Substitutions in a minibinder against a macrophage infectivity potentiator-related protein, and how each was predicted to fare

The chemical problem here is a mixed surface. The target, a macrophage infectivity potentiator-related protein from Pseudomonadota (possibly one domain of it), offers a largely helical site with greasy patches bordered by acids, amides and a few basic residues. A binder has to cover the grease without leaving the polar groups around it poorly matched. Everything below, structures and outcomes alike, comes from a structure prediction model; no binding was measured.

Target sequence: MRCSIKAASAPNSLEAINLSVSEATGCDYCLAAHTLMAKKAGFSSEQIHALRRGEYAEEMQLDALVKFAQTLVTTTGTLPEADVAALRNAGFSDQQVIEIISAISAILFTNMVNRVNDTVVDFPKAD
Starting binder, 72 residues: QFFLMPEDELSELLEKPAGLFREFEEEVAKILDEFRGDSSPEAKREMQRKINAARLVYMAKVERTSEEFENR

Modelled complex:
Amino acid sequence: MRCSIKAASAPNSLEAINLSVSEATGCDYCLAAHTLMAKKAGFSSEQIHALRRGEYAEEMQLDALVKFAQTLVTTTGTLPEADVAALRNAGFSDQQVIEIISAISAILFTNMVNRVNDTVVDFPKAD
Amino acid sequence: QFFLMPEDELSELLEKPAGLFREFEEEVAKILDEFRGDSSPEAKREMQRKINAARLVYMAKVERTSEEFENR
Repeated sequence: MRCSIKAASAPNSLEAINLSVSEATGCDYCLAAHTLMAKKAGFSSEQIHALRRGEYAEEMQLDALVKFAQTLVTTTGTLPEADVAALRNAGFSDQQVIEIISAISAILFTNMVNRVNDTVVDFPKAD
Repeated sequence: QFFLMPEDELSELLEKPAGLFREFEEEVAKILDEFRGDSSPEAKREMQRKINAARLVYMAKVERTSEEFENR
């Protein structure tokens, strides 16, 4: 009997979080790099632009993920209950929410490191 | 209020990822030190590749910790 949690760490879920947080923090180097990685993960250019806007209407789990990620990193205080409830409604468990927060923290850390250390973009710029 | 699991289970679930994040921070510090003094475009691309890889290793470990917790 196994209750394994894998959706929040799936490659396309991680890149969705990476794109949406990198857009919110304004890390141009991160956006350029993660646009390339998202294309390799199978996202179209239109899908990437939606993720960067904090939207993904075509799929409930990714939509909830990117909305949660952008709200968490751009606002202060307690999150609106509707935003948090959207994660549970999309089927994420407590463990998966912790994984989501971990992923957000990790990309935010690298966004800040890149913003401090050097921001010269050597990849094709994100559109 | 959002998390439904008991507080002691939640505390246990959070303990391992905090240590894993510290390992990730240490790996990034080593990578930054490796490329100190080399501002060439090639070095910056390789440094970023290594940082991205370290982040993926961190997330893989976090996922394994969640699976082990679920299977206990």

In the starting model, the binder's N-terminal loop (F2 to M5) sat by target residues V84, R88, D94, V97 and I98. Its helix 1 covered I98, A106 and F109, and its helix 2 ran from D122 and Y29 past A106 to E99 and Q95. Each mutant below is compared with the parent, meaning the best design so far.

The first mutant carried K44L, on binder helix 2, and one would expect it to bind the target more weakly than the parent. K44 had only grazed target residues Y29, D118, V120 and D122, and L44 gave no reliable bound pose to compare. A likely reason is the loss of a positive charge near two target acids. The parent stayed.

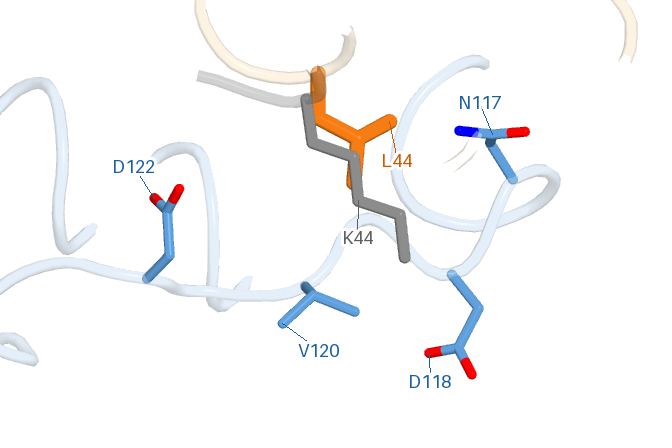
K44L on the binder, with the old side chain in gray, the new one in orange and target residues N117, D118, V120 and D122 in blue. Throughout, dashed lines are the polar contacts of just the one model drawn; a bond that most other predictions lack is treated as absent in the text.

Next came N52Y, also on helix 2, a substitution that seemed not to matter for predicted binding. N52 had packed against target M37. Y52 kept that contact, added H34 and formed a hydrogen bond to E15. The extra contacts brought no predicted gain, and the model doesn't show why. N52 was kept.

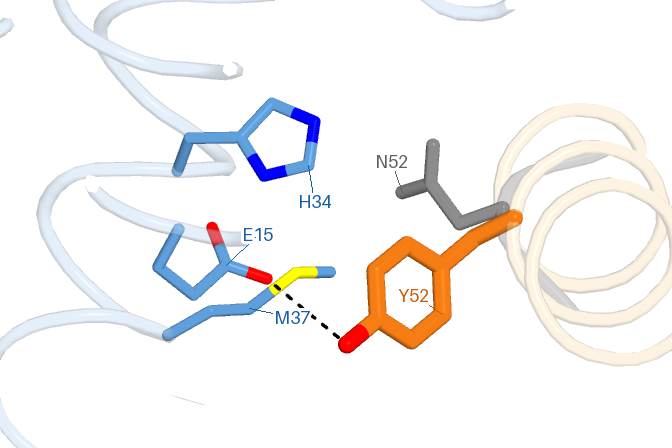
N52Y on the binder, beside target residues E15, H34 and M37.

F3Y in the loop and E70I near the end of helix 2 were then made together, and the pair was predicted to perform worse than the parent. F3 had packed on target D94, V97 and I98, and E70 on Q95. Neither new residue was placed with confidence, so the loss can't be assigned to one or the other. Both were dropped.

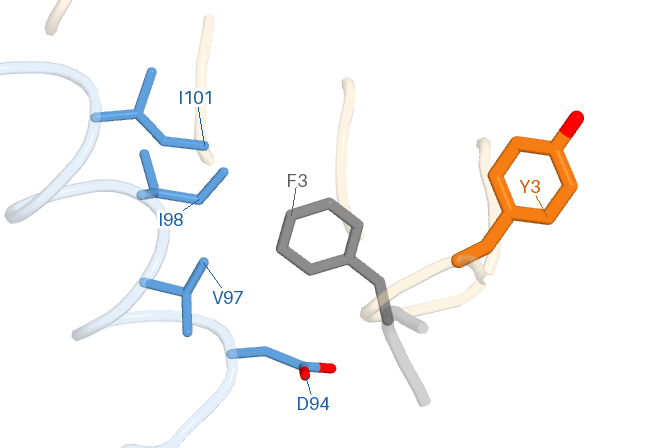
F3Y laid onto the parent's pose, with target residues D94, V97, I98 and I101.

The L14S mutant, changed on helix 1, was predicted to perform on par with the parent. L14 had packed on target I98, while S14 made no steady contact. Other binder residues, including F3, L10 and L13, also packed on I98, which may be why the loss cost so little. L14 stayed.

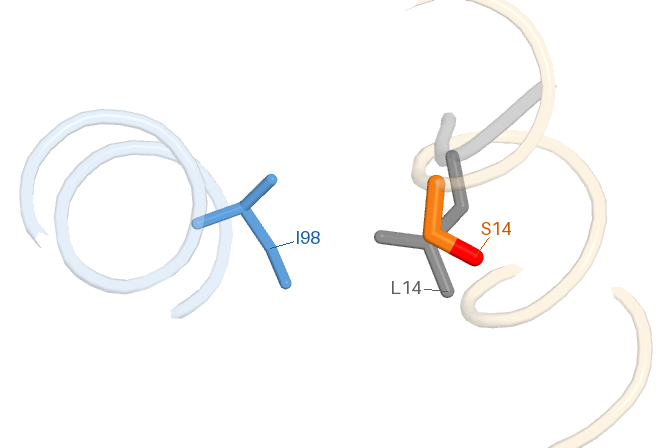
L14S on the binder, beside target residue I98.

With R45V, at the start of helix 2, one would expect binding just as tight as the parent's. R45 had packed on target D122; V45 only grazed Y29. Giving up this one contact with an acid apparently carried no predicted penalty. The parent was unchanged.

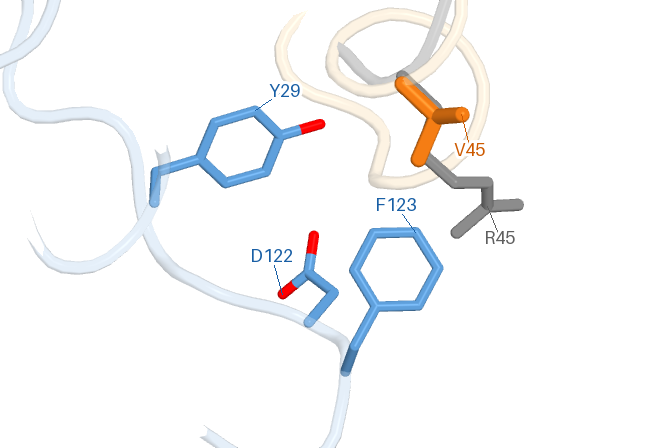
R45V on the binder, beside target residues Y29, D122 and F123.

L13R, on helix 1, was a substitution that seemed to help predicted binding. L13 had packed on target Q95 and I98. R13 made a hydrogen bond to Q95 instead, and the binder's S66 gained one to the same residue. A polar, charged side chain probably suits an amide better than leucine does. R13 was carried forward.

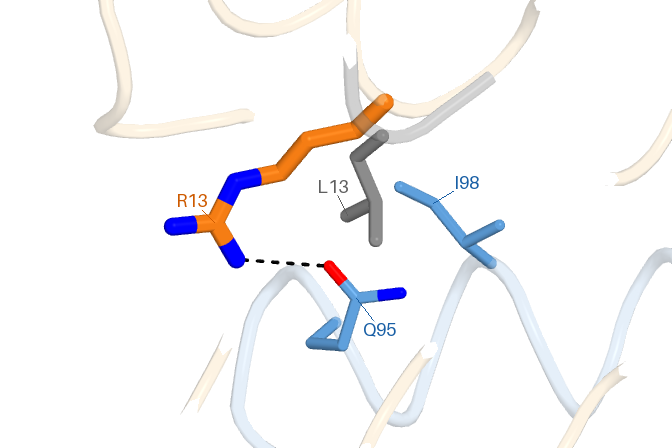
L13R on the binder, beside target residues Q95 and I98.

A triple mutant followed: F3Q in the loop, V28P on helix 1 and E70R on helix 2. It was predicted to perform far worse than the parent. F3 had packed on target D94, V97 and I98, V28 on F109, and E70 on Q95; none of the replacements had a trustworthy pose. Proline inside a helix is a plausible culprit, since it usually disrupts one, but the three changes weren't separated. None was kept.

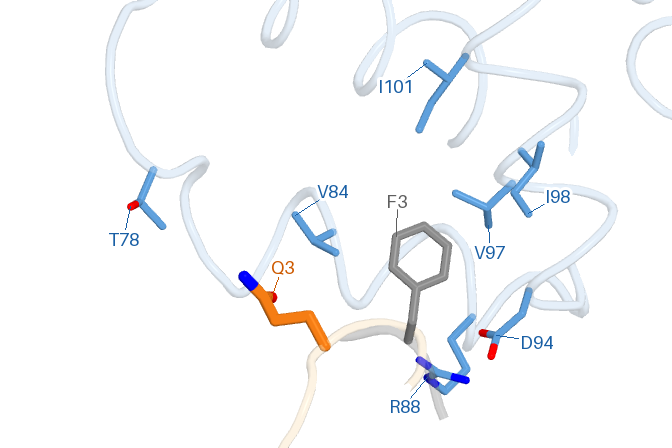
F3Q laid onto the parent's pose, with target residues T78, V84, R88, D94, V97, I98 and I101.

P41N and E63Y, both on helix 2, were tried together, and one would expect that mutant to bind far more weakly than the parent. P41 had only brushed target D122. E63 had packed on S9 and hydrogen-bonded to both its side chain and its backbone. Neither N41 nor Y63 settled into a reliable pose. Tyrosine's bulk may fit poorly beside S9, but P41N could share the blame. Both were rejected.

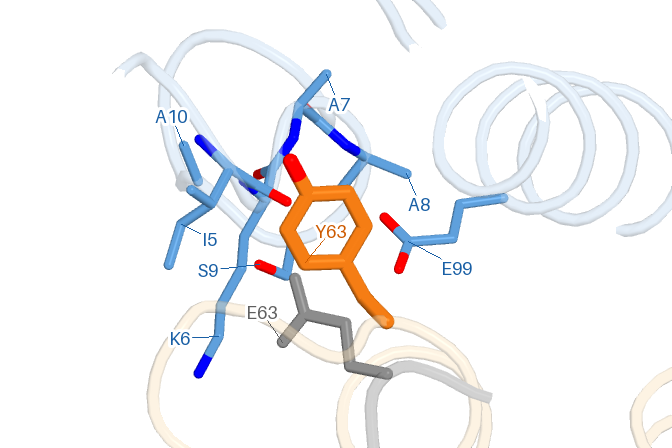
E63Y laid onto the parent's pose, with target residues I5, K6, A7, A8, S9, A10 and E99.

P17D, on helix 1, seemed to help predicted binding. P17 had grazed target S102, and D17 did little more, touching S102 and I98 lightly. Elsewhere, binder E9 gained a hydrogen bond to Q95 and R13 now packed on I98, while L10 and L14 lost their packing there. The contacts at position 17 don't explain the gain by themselves. D17 joined the parent.

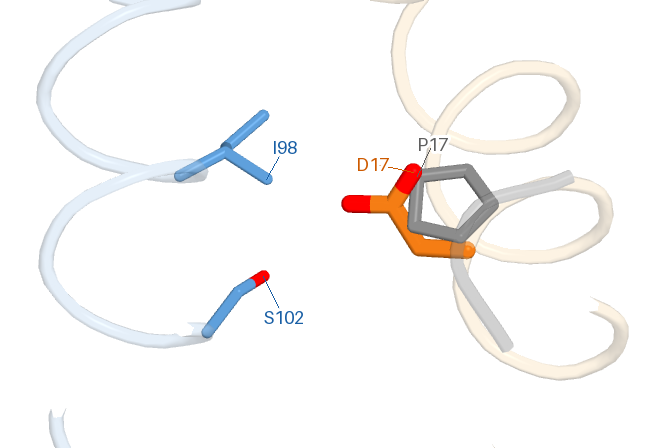
P17D on the binder, beside target residues I98 and S102.

Q48F, in the middle of helix 2, was predicted to perform worse than the parent. Q48 had packed on target Y29 and hydrogen-bonded to N114. F48 packed on Y29, C30 and A33 but lost that hydrogen bond, and binder N52 lost its packing on M37. More greasy contact probably didn't repay the lost polar one. Q48 stayed.

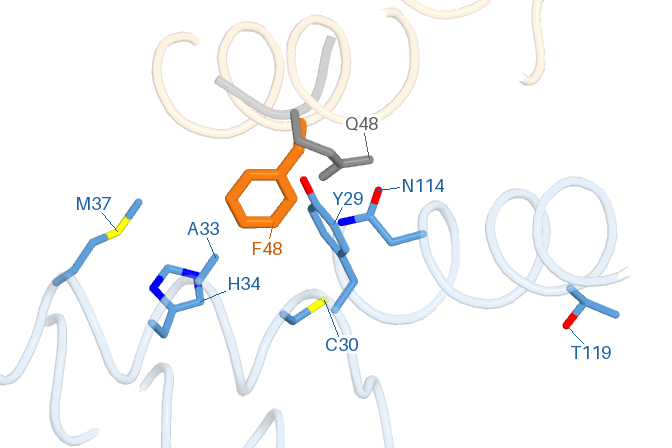
Q48F on the binder, beside target residues Y29, C30, A33, H34, M37, N114 and T119.

F2L and L4N in the loop were combined with A60F on helix 2, and one would expect this mutant to bind more weakly than the parent. L2 kept its backbone hydrogen bond to target R88 and its packing on V84, but lost its packing on R88 and V97. N4 kept its backbone bond to D94 and lost its packing on R88. M5 lost its own backbone bond to D94, and residue 60 made no steady contact before or after. The smaller greasy surface in the loop may explain the drop, though no single change can be blamed. All three were dropped.

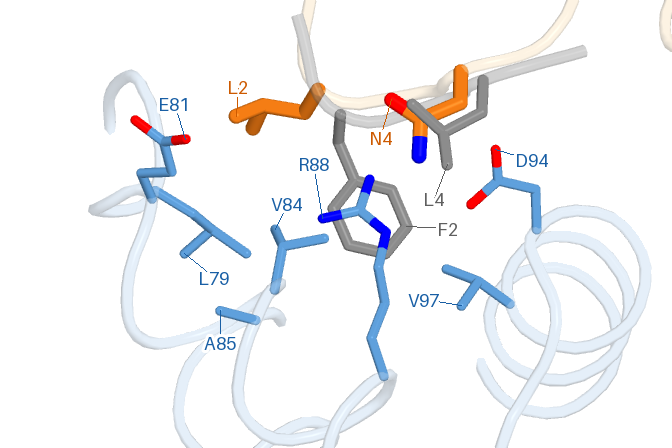
F2L and L4N on the binder, beside target residues L79, E81, V84, A85, R88, D94 and V97.

E63H and S66T, one helical turn apart on helix 2, came as a pair that seemed to help predicted binding. E63 had by now only grazed target K6, A7 and E99; H63 packed on S9 and E99 and hydrogen-bonded to both. T66 kept the hydrogen bond to E99 and packed on Q95 and Q96, giving up a bond to the Q95 backbone that R13 now made. Replacing an acid that faced target E99 probably helped, but the pair wasn't split. Both were carried forward.

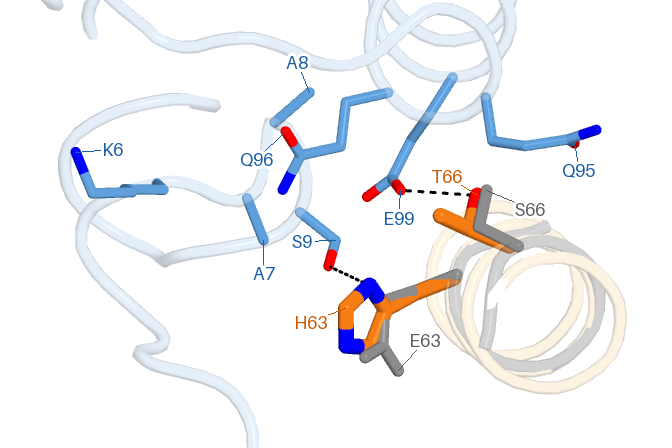
E63H and S66T on the binder, beside target residues K6, A7, A8, S9, Q95, Q96 and E99.

F3W, in the loop, was predicted to perform on par with the parent. W3 kept F3's packing on target D94, V97 and I98 and added I101. One large aromatic seems to do the job of the other here. F3 was retained for the time being.

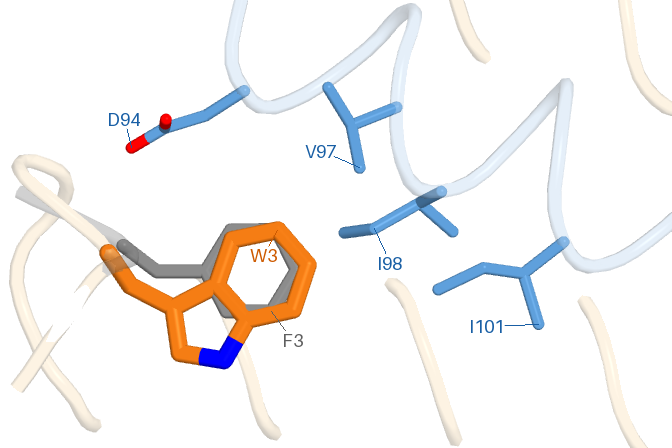
F3W on the binder, beside target residues D94, V97, I98 and I101.

For F21S, on helix 1, one would expect weaker binding than the parent's. F21 had packed on target S105 and F109; S21 touched nothing steadily, and D17 lost a hydrogen bond to S102. Serine is probably too small and polar to cover this greasy patch. F21 stayed.

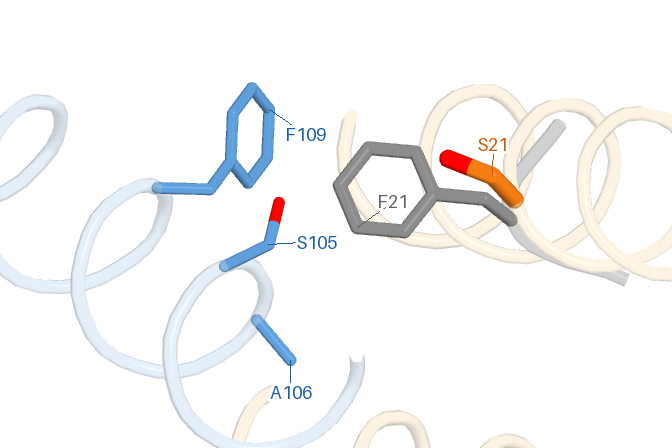
F21S on the binder, beside target residues S105, A106 and F109.

F3W then returned alongside M47S and Y58F, both on helix 2, and this trio seemed to help predicted binding. W3 and F58 packed on the same target residues as their predecessors: D94, V97 and I98 for the first, S102 and A106 for the second. M47 had only brushed N117, and S47 made no steady contact. F21 added packing on A106, while L32 lost V113. F3W had been neutral alone, so the gain may lie with the other two or with the combination; the contacts don't settle it. All three were carried forward.

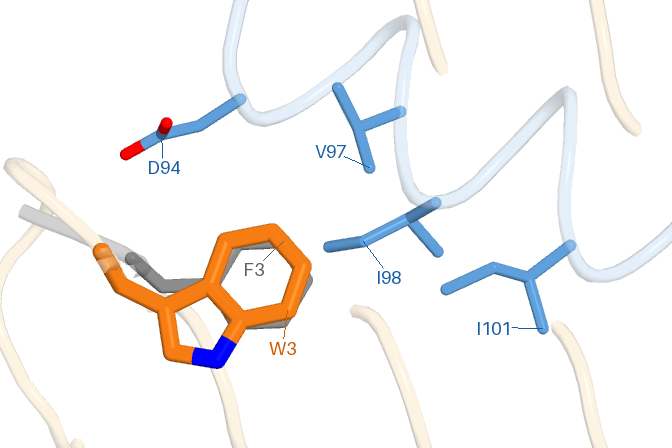
F3W on the binder, made with M47S and Y58F, beside target residues D94, V97, I98 and I101.

Q48F was tried again on this newer parent and was once more predicted to perform worse. F48 packed on target Y29, C30, A33 and N114, but the hydrogen bond from Q48 to N114 was gone again. The same loss in two backgrounds strengthens the case for a polar residue here. Q48 was kept.

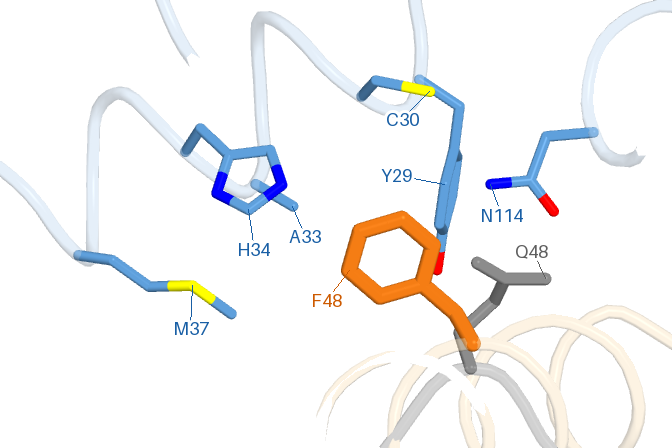
Q48F on the newer parent, beside target residues Y29, C30, A33, H34, M37 and N114.

The best design overall was therefore the parent of that last mutant, carrying F3W, L13R, P17D, M47S, Y58F, E63H and S66T. It was predicted to bind far better than the starting design, with a confidently modelled interface.

Final binder: QFWLMPEDELSERLEKDAGLFREFEEEVAKILDEFRGDSSPEAKRESQRKINAARLVFMAKVHRTTEEFENR

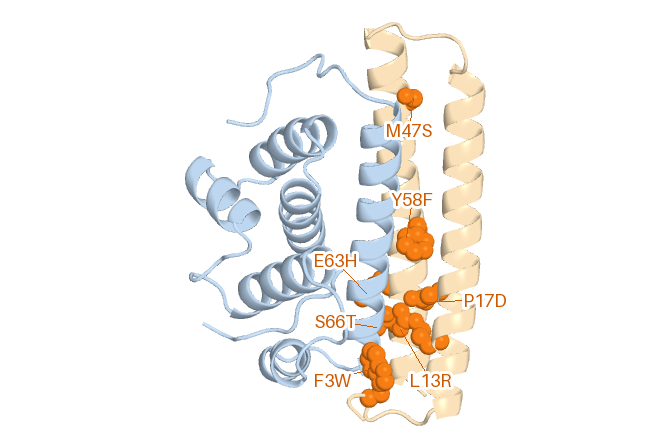
The whole final complex, with the target in pale blue, the binder in pale orange and the side chains that differ from the start as orange spheres.

What this target wants, as far as the predictions go, is grease in the middle and matched polar groups around it. They favor keeping F21 as a large hydrophobic over target S105, A106 and F109, and a broad aromatic, F or W, at position 3 over V97 and I98. Y3 and Q3 appeared only in losing combinations, so they remain doubtful rather than excluded. F2 and L4 look worth keeping, with the same caution.

Around target Q95, E99 and S9, the predictions favor side chains that can hydrogen-bond: R13, and H63 with T66 as a pair. D17 was favored too, and in the final model it hydrogen-bonds to S102. Position 48 should stay polar to reach N114, and K44 should keep its positive charge near D118 and D122. Positions 14, 45 and 52 tolerated the one change each received, so they are reasonable places to adjust other properties.

The things to avoid are trading Q48's hydrogen bond for more grease, shrinking F21, and removing K44's charge. Proline at 28, tyrosine at 63 and changes at E70 are best treated with suspicion, since each was seen only in company with other substitutions.